Mutations in a helical minibinder against HapK

The starting design is a helical minibinder of 90 residues, modelled against the REDY-like protein HapK from Pseudomonadota. Every effect on binding described here, like every structure, is predicted by computation and has not been measured.

Target sequence: MRIIVLLNLKPGKDEADYLKWAKETDLPTVNSLASVKNFQILKAISLLGNDGQPPYQYIEILDIANMPLFTEETRTNVMTKVAAEFNEWATPTFIITEDLSDAS

Starting design: SNLDILAIAAFVALTQIFQAFKKGDKAAAEEIMRGLKEQLKSRGTAEEIKEIKEYLQESMKNLEEGAGEDISEMRKFVEKGMDEAIEAVQ

Backbone model:
């Protein structure tokens, strides 16, 4: 299952400080989970063919291989702390997805 | 599973409620809990919501230990909201 996270940094948050936290804490911690196949953070650069601002600054792709195990891992002290820190940086929107490309 | 999806939704709501309580923003906490209750009532059975309540109780225990903060007021708020959702589907 893939969860898509759309986020903007909260007003007054420094982007360089966020990226440091994301690279040193968020990415390694979430990618270390046994239930997680891959975790990516993408920076929105620009709209394709439009001079307007992207609606979100960052997109996260959380690829979960084992949902029951992921649910167990999220209640740990490490994950509760990282999730709490994320909500200090950003206002996230979490989207549960179904992959229509994998018909099996 | 449906239970796992609801449990993750509840975990996300819990982390947002925690930040709302740290800021003293009761209105934000109430709106987050209202949204969670609607999701639970529309998609969960009473048994599933009770399991999610237990999951959130463990998450709050770990959050309290990790943060070193007294979360008694938030705990009562979350437990009341979960009990209301259980009652609504029984």
């Amino acid at each position: 299952m893939r969860i898509i996270v759309l986020l903007n940094l909260k007003p007054g948050k420094d982007e360089a400080d966020y990226l440091k936290w994301a690279k040193e804490t968020d990415l390694p911690t979430v990618n270390s989970l046994a239930s997680v196949k891959n975790f990516q953070i993408l920076k929105a650069i620009s709209l394709l063919g439009n001079d307007g601002q992207p609606p979100y600054q960052y997109i996260e792709i959380l690829d979960i291989a084992n949902m029951p195990l992921f649910t167990e891992e999220t209640r740990t002290n490490v994950m509760t702390k990282v999730a709490a820190e994320f909500n200090e940086w950003a206002t996230p929107t979490f989207i549960i997805t179904e992959d229509l490309s994998d018909a099996s | 599973s449906n239970l796992d999806i609801l449990a993750i939704a509840a975990f996300v709501a819990l982390t947002q409620i925690f930040q709302a309580f740290k800021k003293g923003d009761k209105a934000a906490a109430e709106e987050i809990m209202r949204g969670l209750k609607e999701q639970l009532k529309s998609r969960g059975t009473a048994e599933e919501i009770k399991e999610i309540k237990e999951y959130l109780q463990e998450s709050m225990k770990n959050l309290e230990e990790g943060a070193g903060e007294d979360i008694s007021e938030m705990r009562k708020f979350v437990e009341k909201g979960m009990d209301e959702a259980i009652e609504a589907v029984q």

The binder meets the target with helices 1 and 3. Along helix 1, Asp4 lies against target Met67 and Pro68 and hydrogen bonds to Thr71, while Ile8 rests on target Phe70 and Thr71. Binder Ile5 and Val12 reach the target's strands at Met1 and Phe94, respectively. Binder Phe11, Thr15, Phe18 and Gln19 follow the largely helical target surface from Thr74 to Glu88. Beyond them, binder Lys22 forms a salt bridge with target Glu88, and binder Lys23 sits near the like charge of target Lys10. From helix 3, Tyr55, Glu58 and Asn62 gather around target Arg75.

The first variant carries N62S, and the model finds it about as likely to bind as the start. Binder Asn62 hydrogen bonds to the backbone of target Arg75 and leans on Asn77. Serine keeps both interactions, adds a hydrogen bond to target Asn77 and touches Thr80, as binder Leu63 now does too. Either small polar residue seems to serve, and the start remains the best design so far.

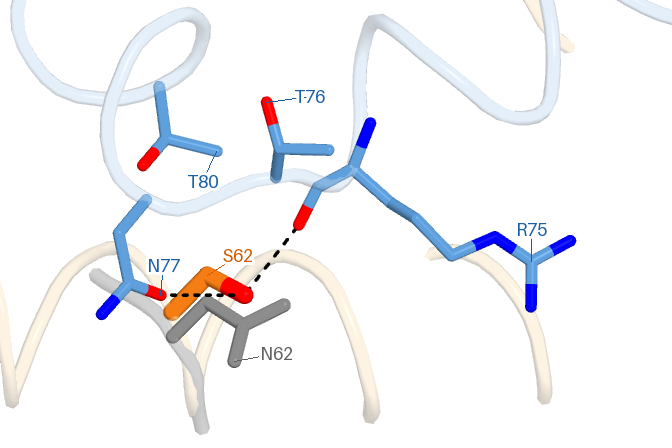
N62S, with the old side chain in gray, the new one in orange, and target Arg75, Thr76, Asn77 and Thr80 in blue. Here and below, any dashes link polar atoms that lie close in one sampled model; a bond that most other predictions lack is treated as absent in the text.

Y55V with E65S makes the design less likely to bind, by the model. Binder Tyr55 lies across target Thr71 and Arg75 and hydrogen bonds to Thr74, whereas valine only grazes Arg75. The hydrogen bond from binder Asp4 to target Thr71 also goes. Binder position 65 hardly meets target Asn77 in either form, so the missing tyrosine is the likelier cause, though the pair does not isolate it. Neither mutation is kept.

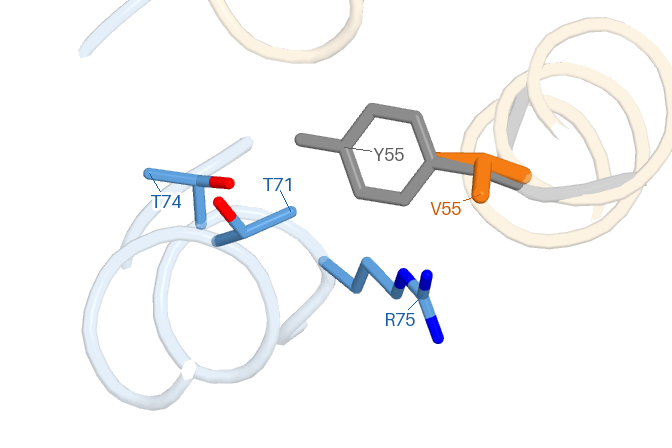
Y55V beside target Thr71, Thr74 and Arg75.

With F11L and L63I together, predicted binding becomes far less likely. Binder Phe11 sets its ring against target Thr74, Thr80 and Ala83, while binder Leu63 only skims target Asn77, Thr80 and Ala84. The model cannot place this variant reliably, so there are no new contacts to read. Loss of the ring is a plausible cause, but the branching of isoleucine close to the helix backbone could also matter. Both mutations are dropped.

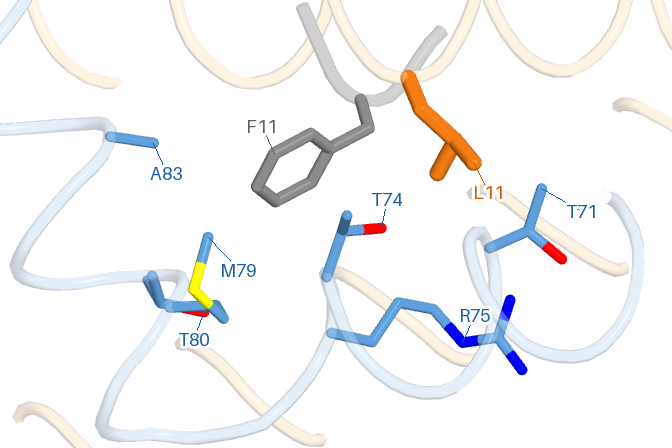
F11L among target Thr71, Thr74, Arg75, Met79, Thr80 and Ala83.

F11V, made alone, leaves the binder far less likely to bind in the model. Its position on the target is again uncertain, and here a single mutation is responsible. Valine is probably too short to span target Thr74, Thr80 and Ala83 as phenylalanine does, so binder Phe11 stays.

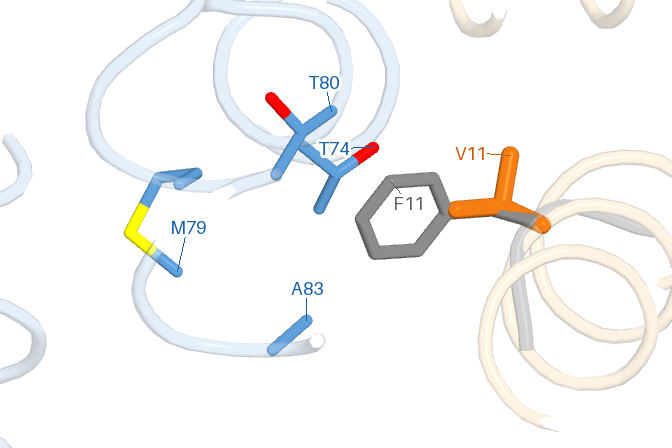
F11V with target Thr74, Met79, Thr80 and Ala83.

Next comes L63F, which leaves the predicted chance of binding about where it was. The ring at binder position 63 settles against target Thr80 and Ala84, which leucine only brushes. There appears to be room for a larger hydrophobic group, but filling it brings no clear benefit, and leucine is retained.

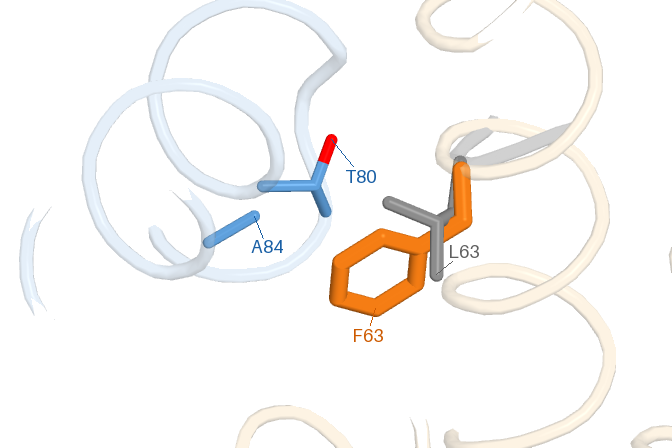
L63F next to target Thr80 and Ala84.

The Q19A variant is, by the model, no more or less likely to bind. Binder Gln19 hydrogen bonds to the backbone of target Ala84 and lies along Asn87 and Glu88, while alanine makes only glancing contact with target Lys10, Asn87 and Glu88. Elsewhere, binder Asn62 gains contact with target Thr76, and binder Leu63 with target Thr80. The glutamine's interactions look dispensable, although the mutation is not adopted.

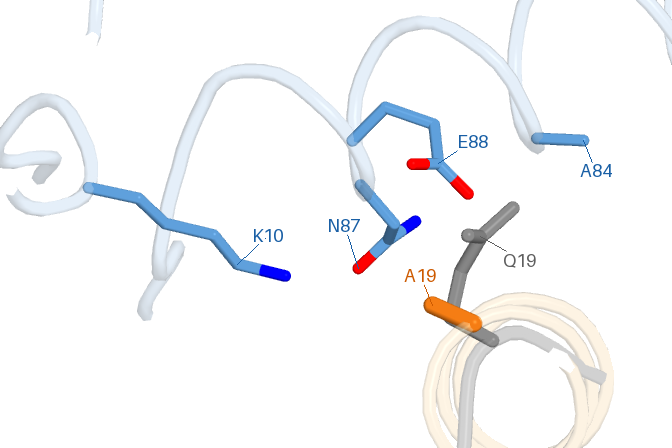
Q19A near target Lys10, Ala84, Asn87 and Glu88.

D4E makes little difference to the modelled likelihood of binding. Glutamate still lies against target Met67 and Pro68, and touches Thr71 without the hydrogen bond that aspartate makes. Binder Tyr55 also loses its contact with target Thr71. This hydrogen bond seems to contribute little, and the start is still the best design so far.

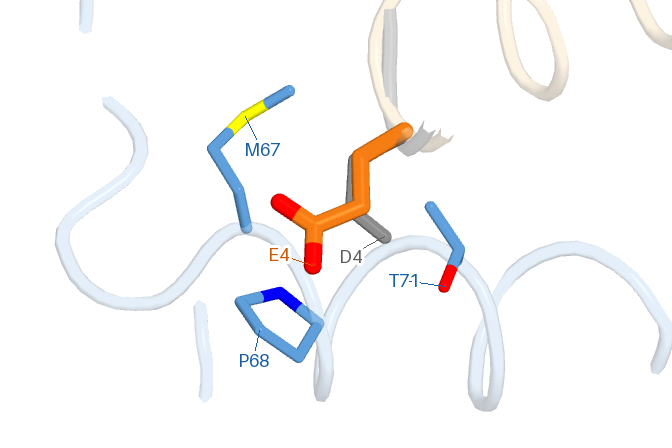
D4E alongside target Met67, Pro68 and Thr71.

Taken on its own, F11L gives a design that the model finds less likely to bind. No dependable arrangement emerges to replace the ring's contacts with target Thr74, Thr80 and Ala83. Leucine is hydrophobic and suits a helix, which suggests that the site needs the size or flat face of phenylalanine. The drop is smaller than when L63I accompanies it, so that mutation apparently adds harm in the pair. Binder Phe11 is retained.

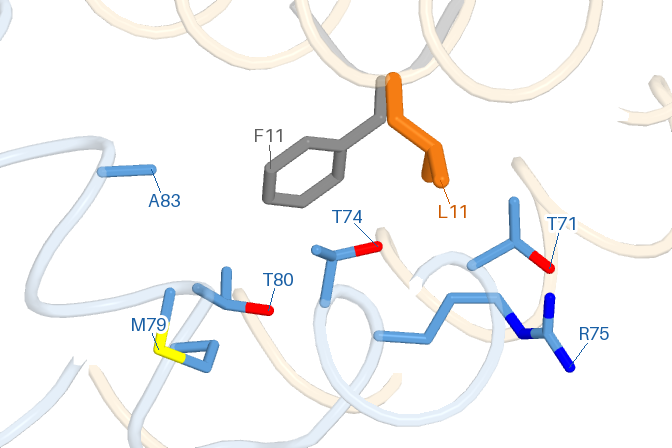
F11L facing target Thr71, Thr74, Arg75, Met79, Thr80 and Ala83.

Pairing F11I with K22Q lowers the predicted likelihood of binding. The variant gives up both the ring on target Thr74, Thr80 and Ala83 and the charge that pairs with target Glu88, and its placement is too uncertain to describe. The two effects cannot be separated, but the result agrees with the other aliphatic replacements of binder Phe11. The pair is set aside.

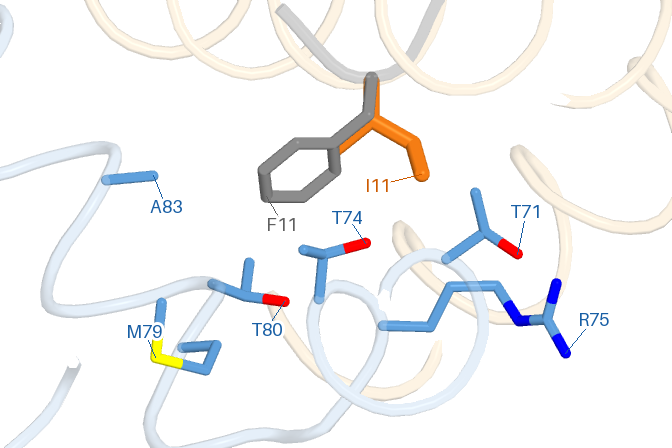
F11I with target Thr71, Thr74, Arg75, Met79, Thr80 and Ala83.

E65G yields a variant about equally likely to bind, according to the model. Binder Glu65 has only a faint contact with target Asn77, and glycine makes no lasting contact at all, while binder Leu63 comes against target Thr80. The glutamate seems peripheral in this design, and nothing is carried forward.

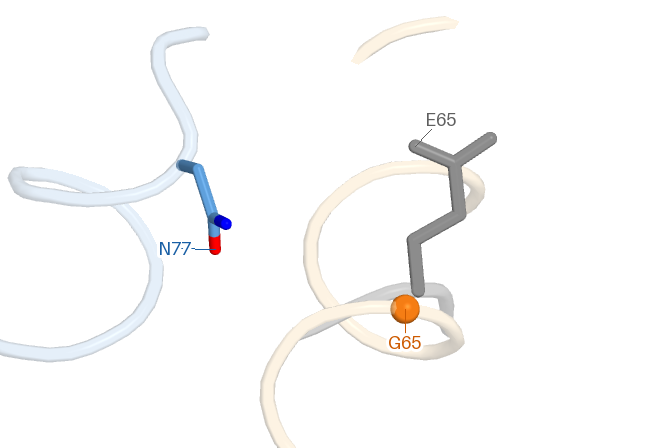
E65G near target Asn77.

When Y55I is combined with E65S, the model rates binding as less likely. Isoleucine at binder position 55 still rests on target Arg75, but lacks the tyrosine's contact with Thr71 and its hydrogen bond to Thr74. Binder Ile8 shifts from target Thr71 to target Met67. E65S is not tested alone, but the tolerance for glycine there points to the loss of the long, hydroxyl-tipped ring of Tyr55. The start stays in place.

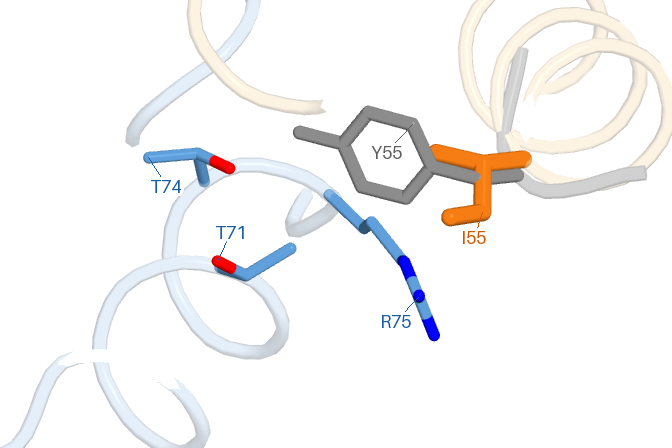
Y55I beside target Thr71, Thr74 and Arg75.

A variant with V12R and K22G is less likely to bind, by the model. In the start, binder Val12 touches target Phe94 and binder Lys22 pairs with target Glu88; after the mutations there is no trustworthy pose. A long, charged arginine may fit poorly against a hydrophobic strand residue, while glycine removes the salt bridge and may loosen the helix. Either could account for the result, and neither is kept.

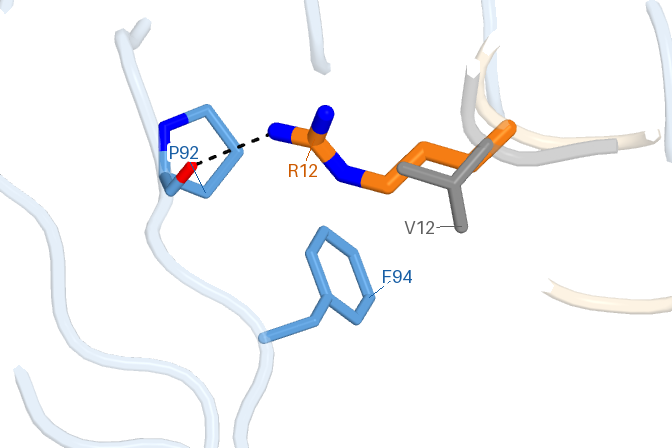
V12R with target Pro92 and Phe94.

A7K and Q19G together make the design more likely to bind in the model. Binder Lys7 lies against target Thr71, which alanine scarcely reaches. Binder Gly19 gives up the glutamine's hydrogen bond to the backbone of target Ala84 and only grazes Asn87.

Their neighbours adjust as well. Binder Tyr55 gains a hydrogen bond to the backbone of target Thr71, binder Asp4 trades its hydrogen bond to that threonine for simple contact, and binder Ile8 reaches target Met67. Binder Thr15 loses its side-chain hydrogen bond to target Asn87, though its backbone bonds to that residue. A closer fit around target Thr71 may explain the gain, but neither mutation can be credited alone. This variant becomes the best design so far.

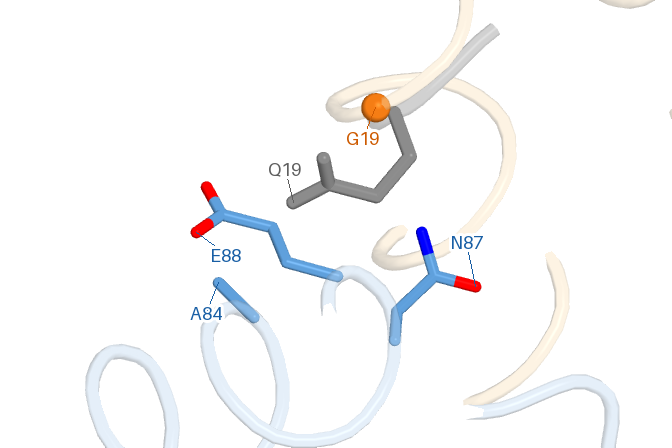
Q19G near target Ala84, Asn87 and Glu88.

On that background, T15N reduces the modelled chance of binding. Binder Thr15 touches target Ala83 and bonds through its backbone to Asn87. Asparagine keeps both interactions and adds contact with target Ala84 and a hydrogen bond to its backbone, so the contacts do not explain the loss. One possibility is that a polar amide is costly to bury against alanine methyl groups. The mutation is dropped.

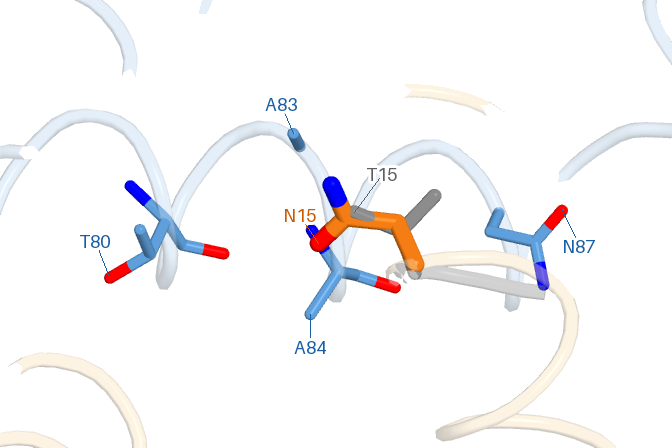
T15N among target Thr80, Ala83, Ala84 and Asn87.

With A67M, in binder helix 3, binding is predicted to be more likely. Alanine here makes no persistent contact with the target, whereas methionine reaches target Lys81. Its long, flexible side chain probably lies along the hydrocarbon part of the lysine and extends the interface. A67M joins A7K and Q19G in the best design so far.

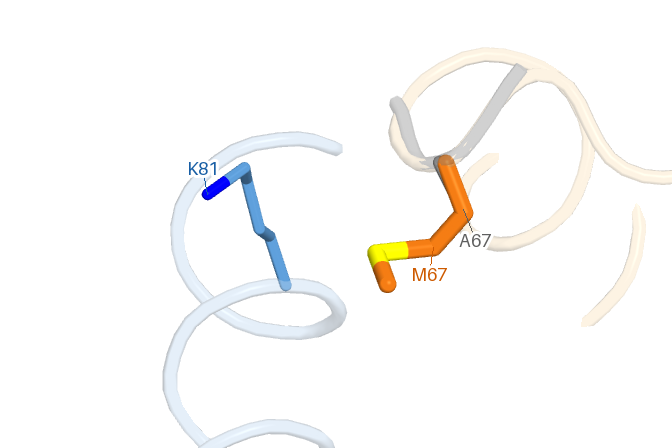
A67M next to target Lys81.

M33L leaves the design about as likely to bind as before, by the model. The position is in binder helix 2, and neither methionine nor leucine holds a contact with the target. A conservative exchange away from the interface would be expected to matter little, and it is not taken forward.

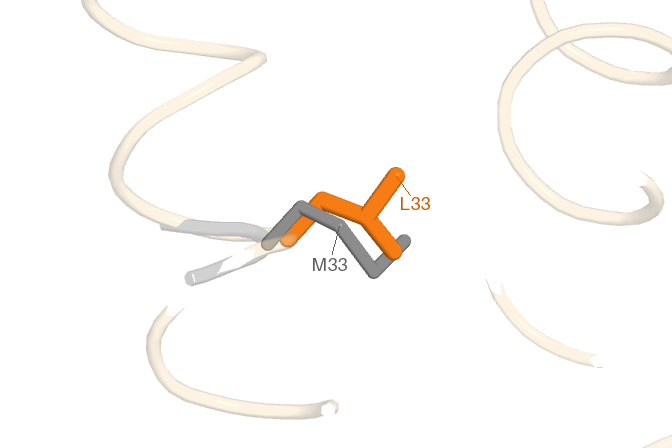
M33L, with no target residue close enough to be drawn.

The model finds a variant with T15M and S59A more likely to bind. Binder Met15 covers target Ala84 as well as Ala83 and keeps the backbone hydrogen bond to Asn87. Binder Ala59 rests on target Arg75, which serine only brushes, while binder Ile8 loses touch with target Met67. Since asparagine at position 15 also reaches target Ala84 and fares worse, any benefit from methionine probably lies in its nonpolar character or its preference for helices. Alanine favors helices too, and the contributions are not separated. Both mutations enter the best design so far.

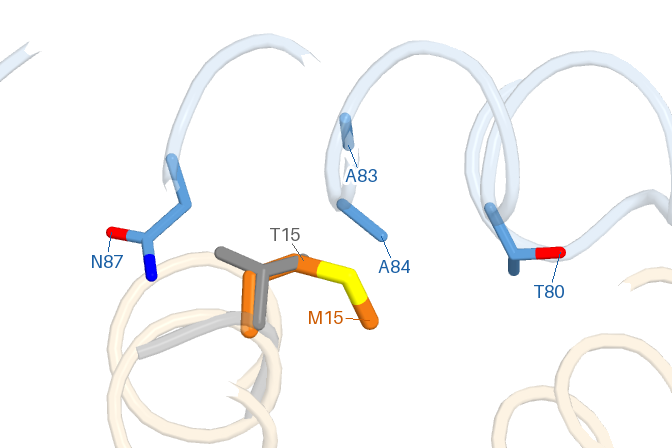
T15M among target Thr80, Ala83, Ala84 and Asn87.

G66A raises the predicted likelihood of binding. Binder Gly66 makes only marginal contact with target Asn77 and Lys81, while alanine sits against Asn77. On helix 1, binder Ile8 gains target Ile3 and regains target Met67. The added methyl group may both fill a small gap and steady helix 3, and this variant is now the best design so far.

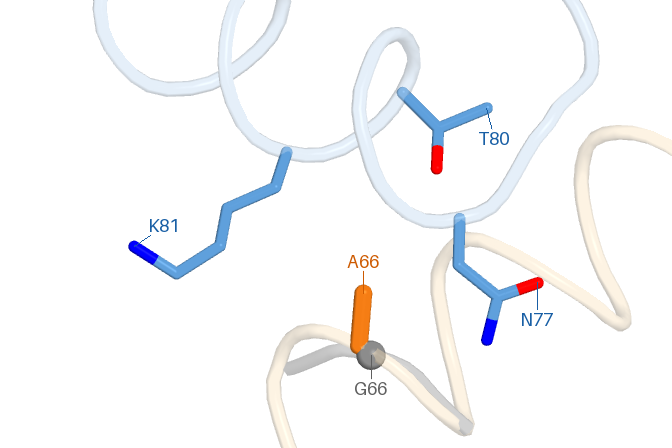
G66A beside target Asn77, Thr80 and Lys81.

M15G combined with N62S is less likely to bind, by the model. Binder Gly15 leaves target Ala83 and Ala84 and retains only a trace of contact with Asn87. Binder Ser62 keeps the asparagine's interactions and adds contact with target Thr80 and a hydrogen bond to Asn77. Binder Lys22 pairs with target Glu88, and binder Ala66 and Met67 gain target Lys81 and Ala84, respectively. Against that, binder Ile5 loses target Ile96, and binder Tyr55 loses its bond to the backbone of target Thr71. N62S alone is neutral in the starting design, so removal of the methionine is the likelier cause. Neither mutation is kept.

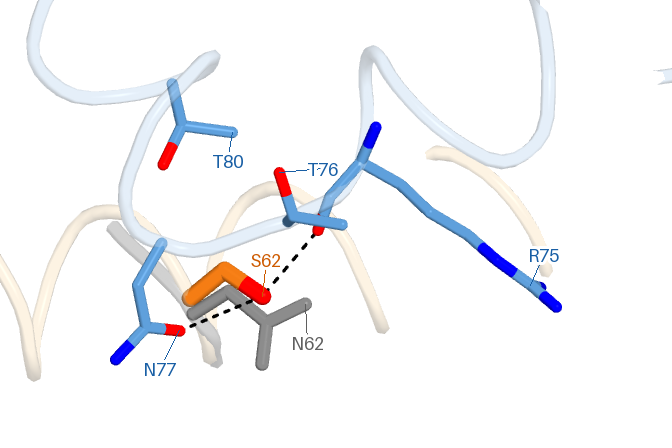
N62S with target Arg75, Thr76, Asn77 and Thr80.

The best design overall carries A7K, T15M, Q19G, S59A, G66A and A67M. By the model it is far more likely to bind than the start, and its interface is predicted with confidence.

Final design: SNLDILKIAAFVALMQIFGAFKKGDKAAAEEIMRGLKEQLKSRGTAEEIKEIKEYLQEAMKNLEEAMGEDISEMRKFVEKGMDEAIEAVQ

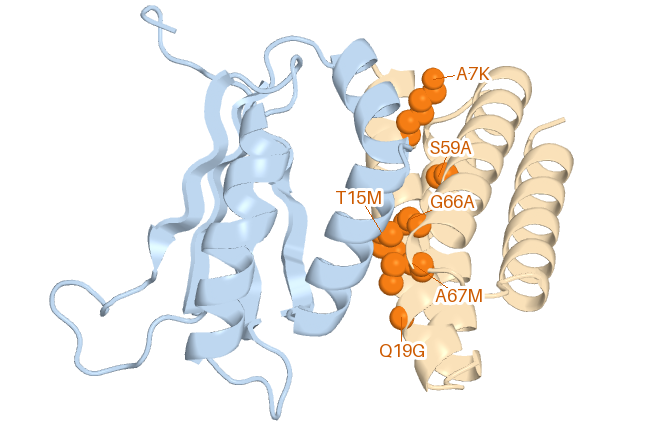
The whole final complex, with the target in pale blue, the binder in pale orange and the side chains that differ from the start as orange spheres.

For this target, the predictions favor aromatic side chains against the helical surface from Thr71 to Ala83. The evidence is clearest for binder Phe11, on target Thr74, Thr80 and Ala83. Binder Tyr55, which combines ring contact with hydrogen bonding around target Thr71, Thr74 and Arg75, is supported only by paired mutations. Around these, the model prefers nonpolar residues that suit a helix: binder Met67 on target Lys81, binder Ala66 on target Asn77 and, as a pair, binder Met15 and Ala59 on the target's alanines and Arg75. Binder Lys7 and Gly19 are likewise favored together, while binder Ile5, Ile8 and Val12 provide hydrophobic contact with the target's strands.

The predictions argue against smaller aliphatic residues at binder position 11 and probably 55, against asparagine and probably glycine at 15, and against arginine at 12 combined with glycine at 22. They are largely indifferent to the single mutations tried at binder positions 4, 33, 62, 63 and 65. Extra hydrogen bonds do not by themselves improve predicted binding, which responds better to keeping the aromatic residues and extending the nonpolar contact around them.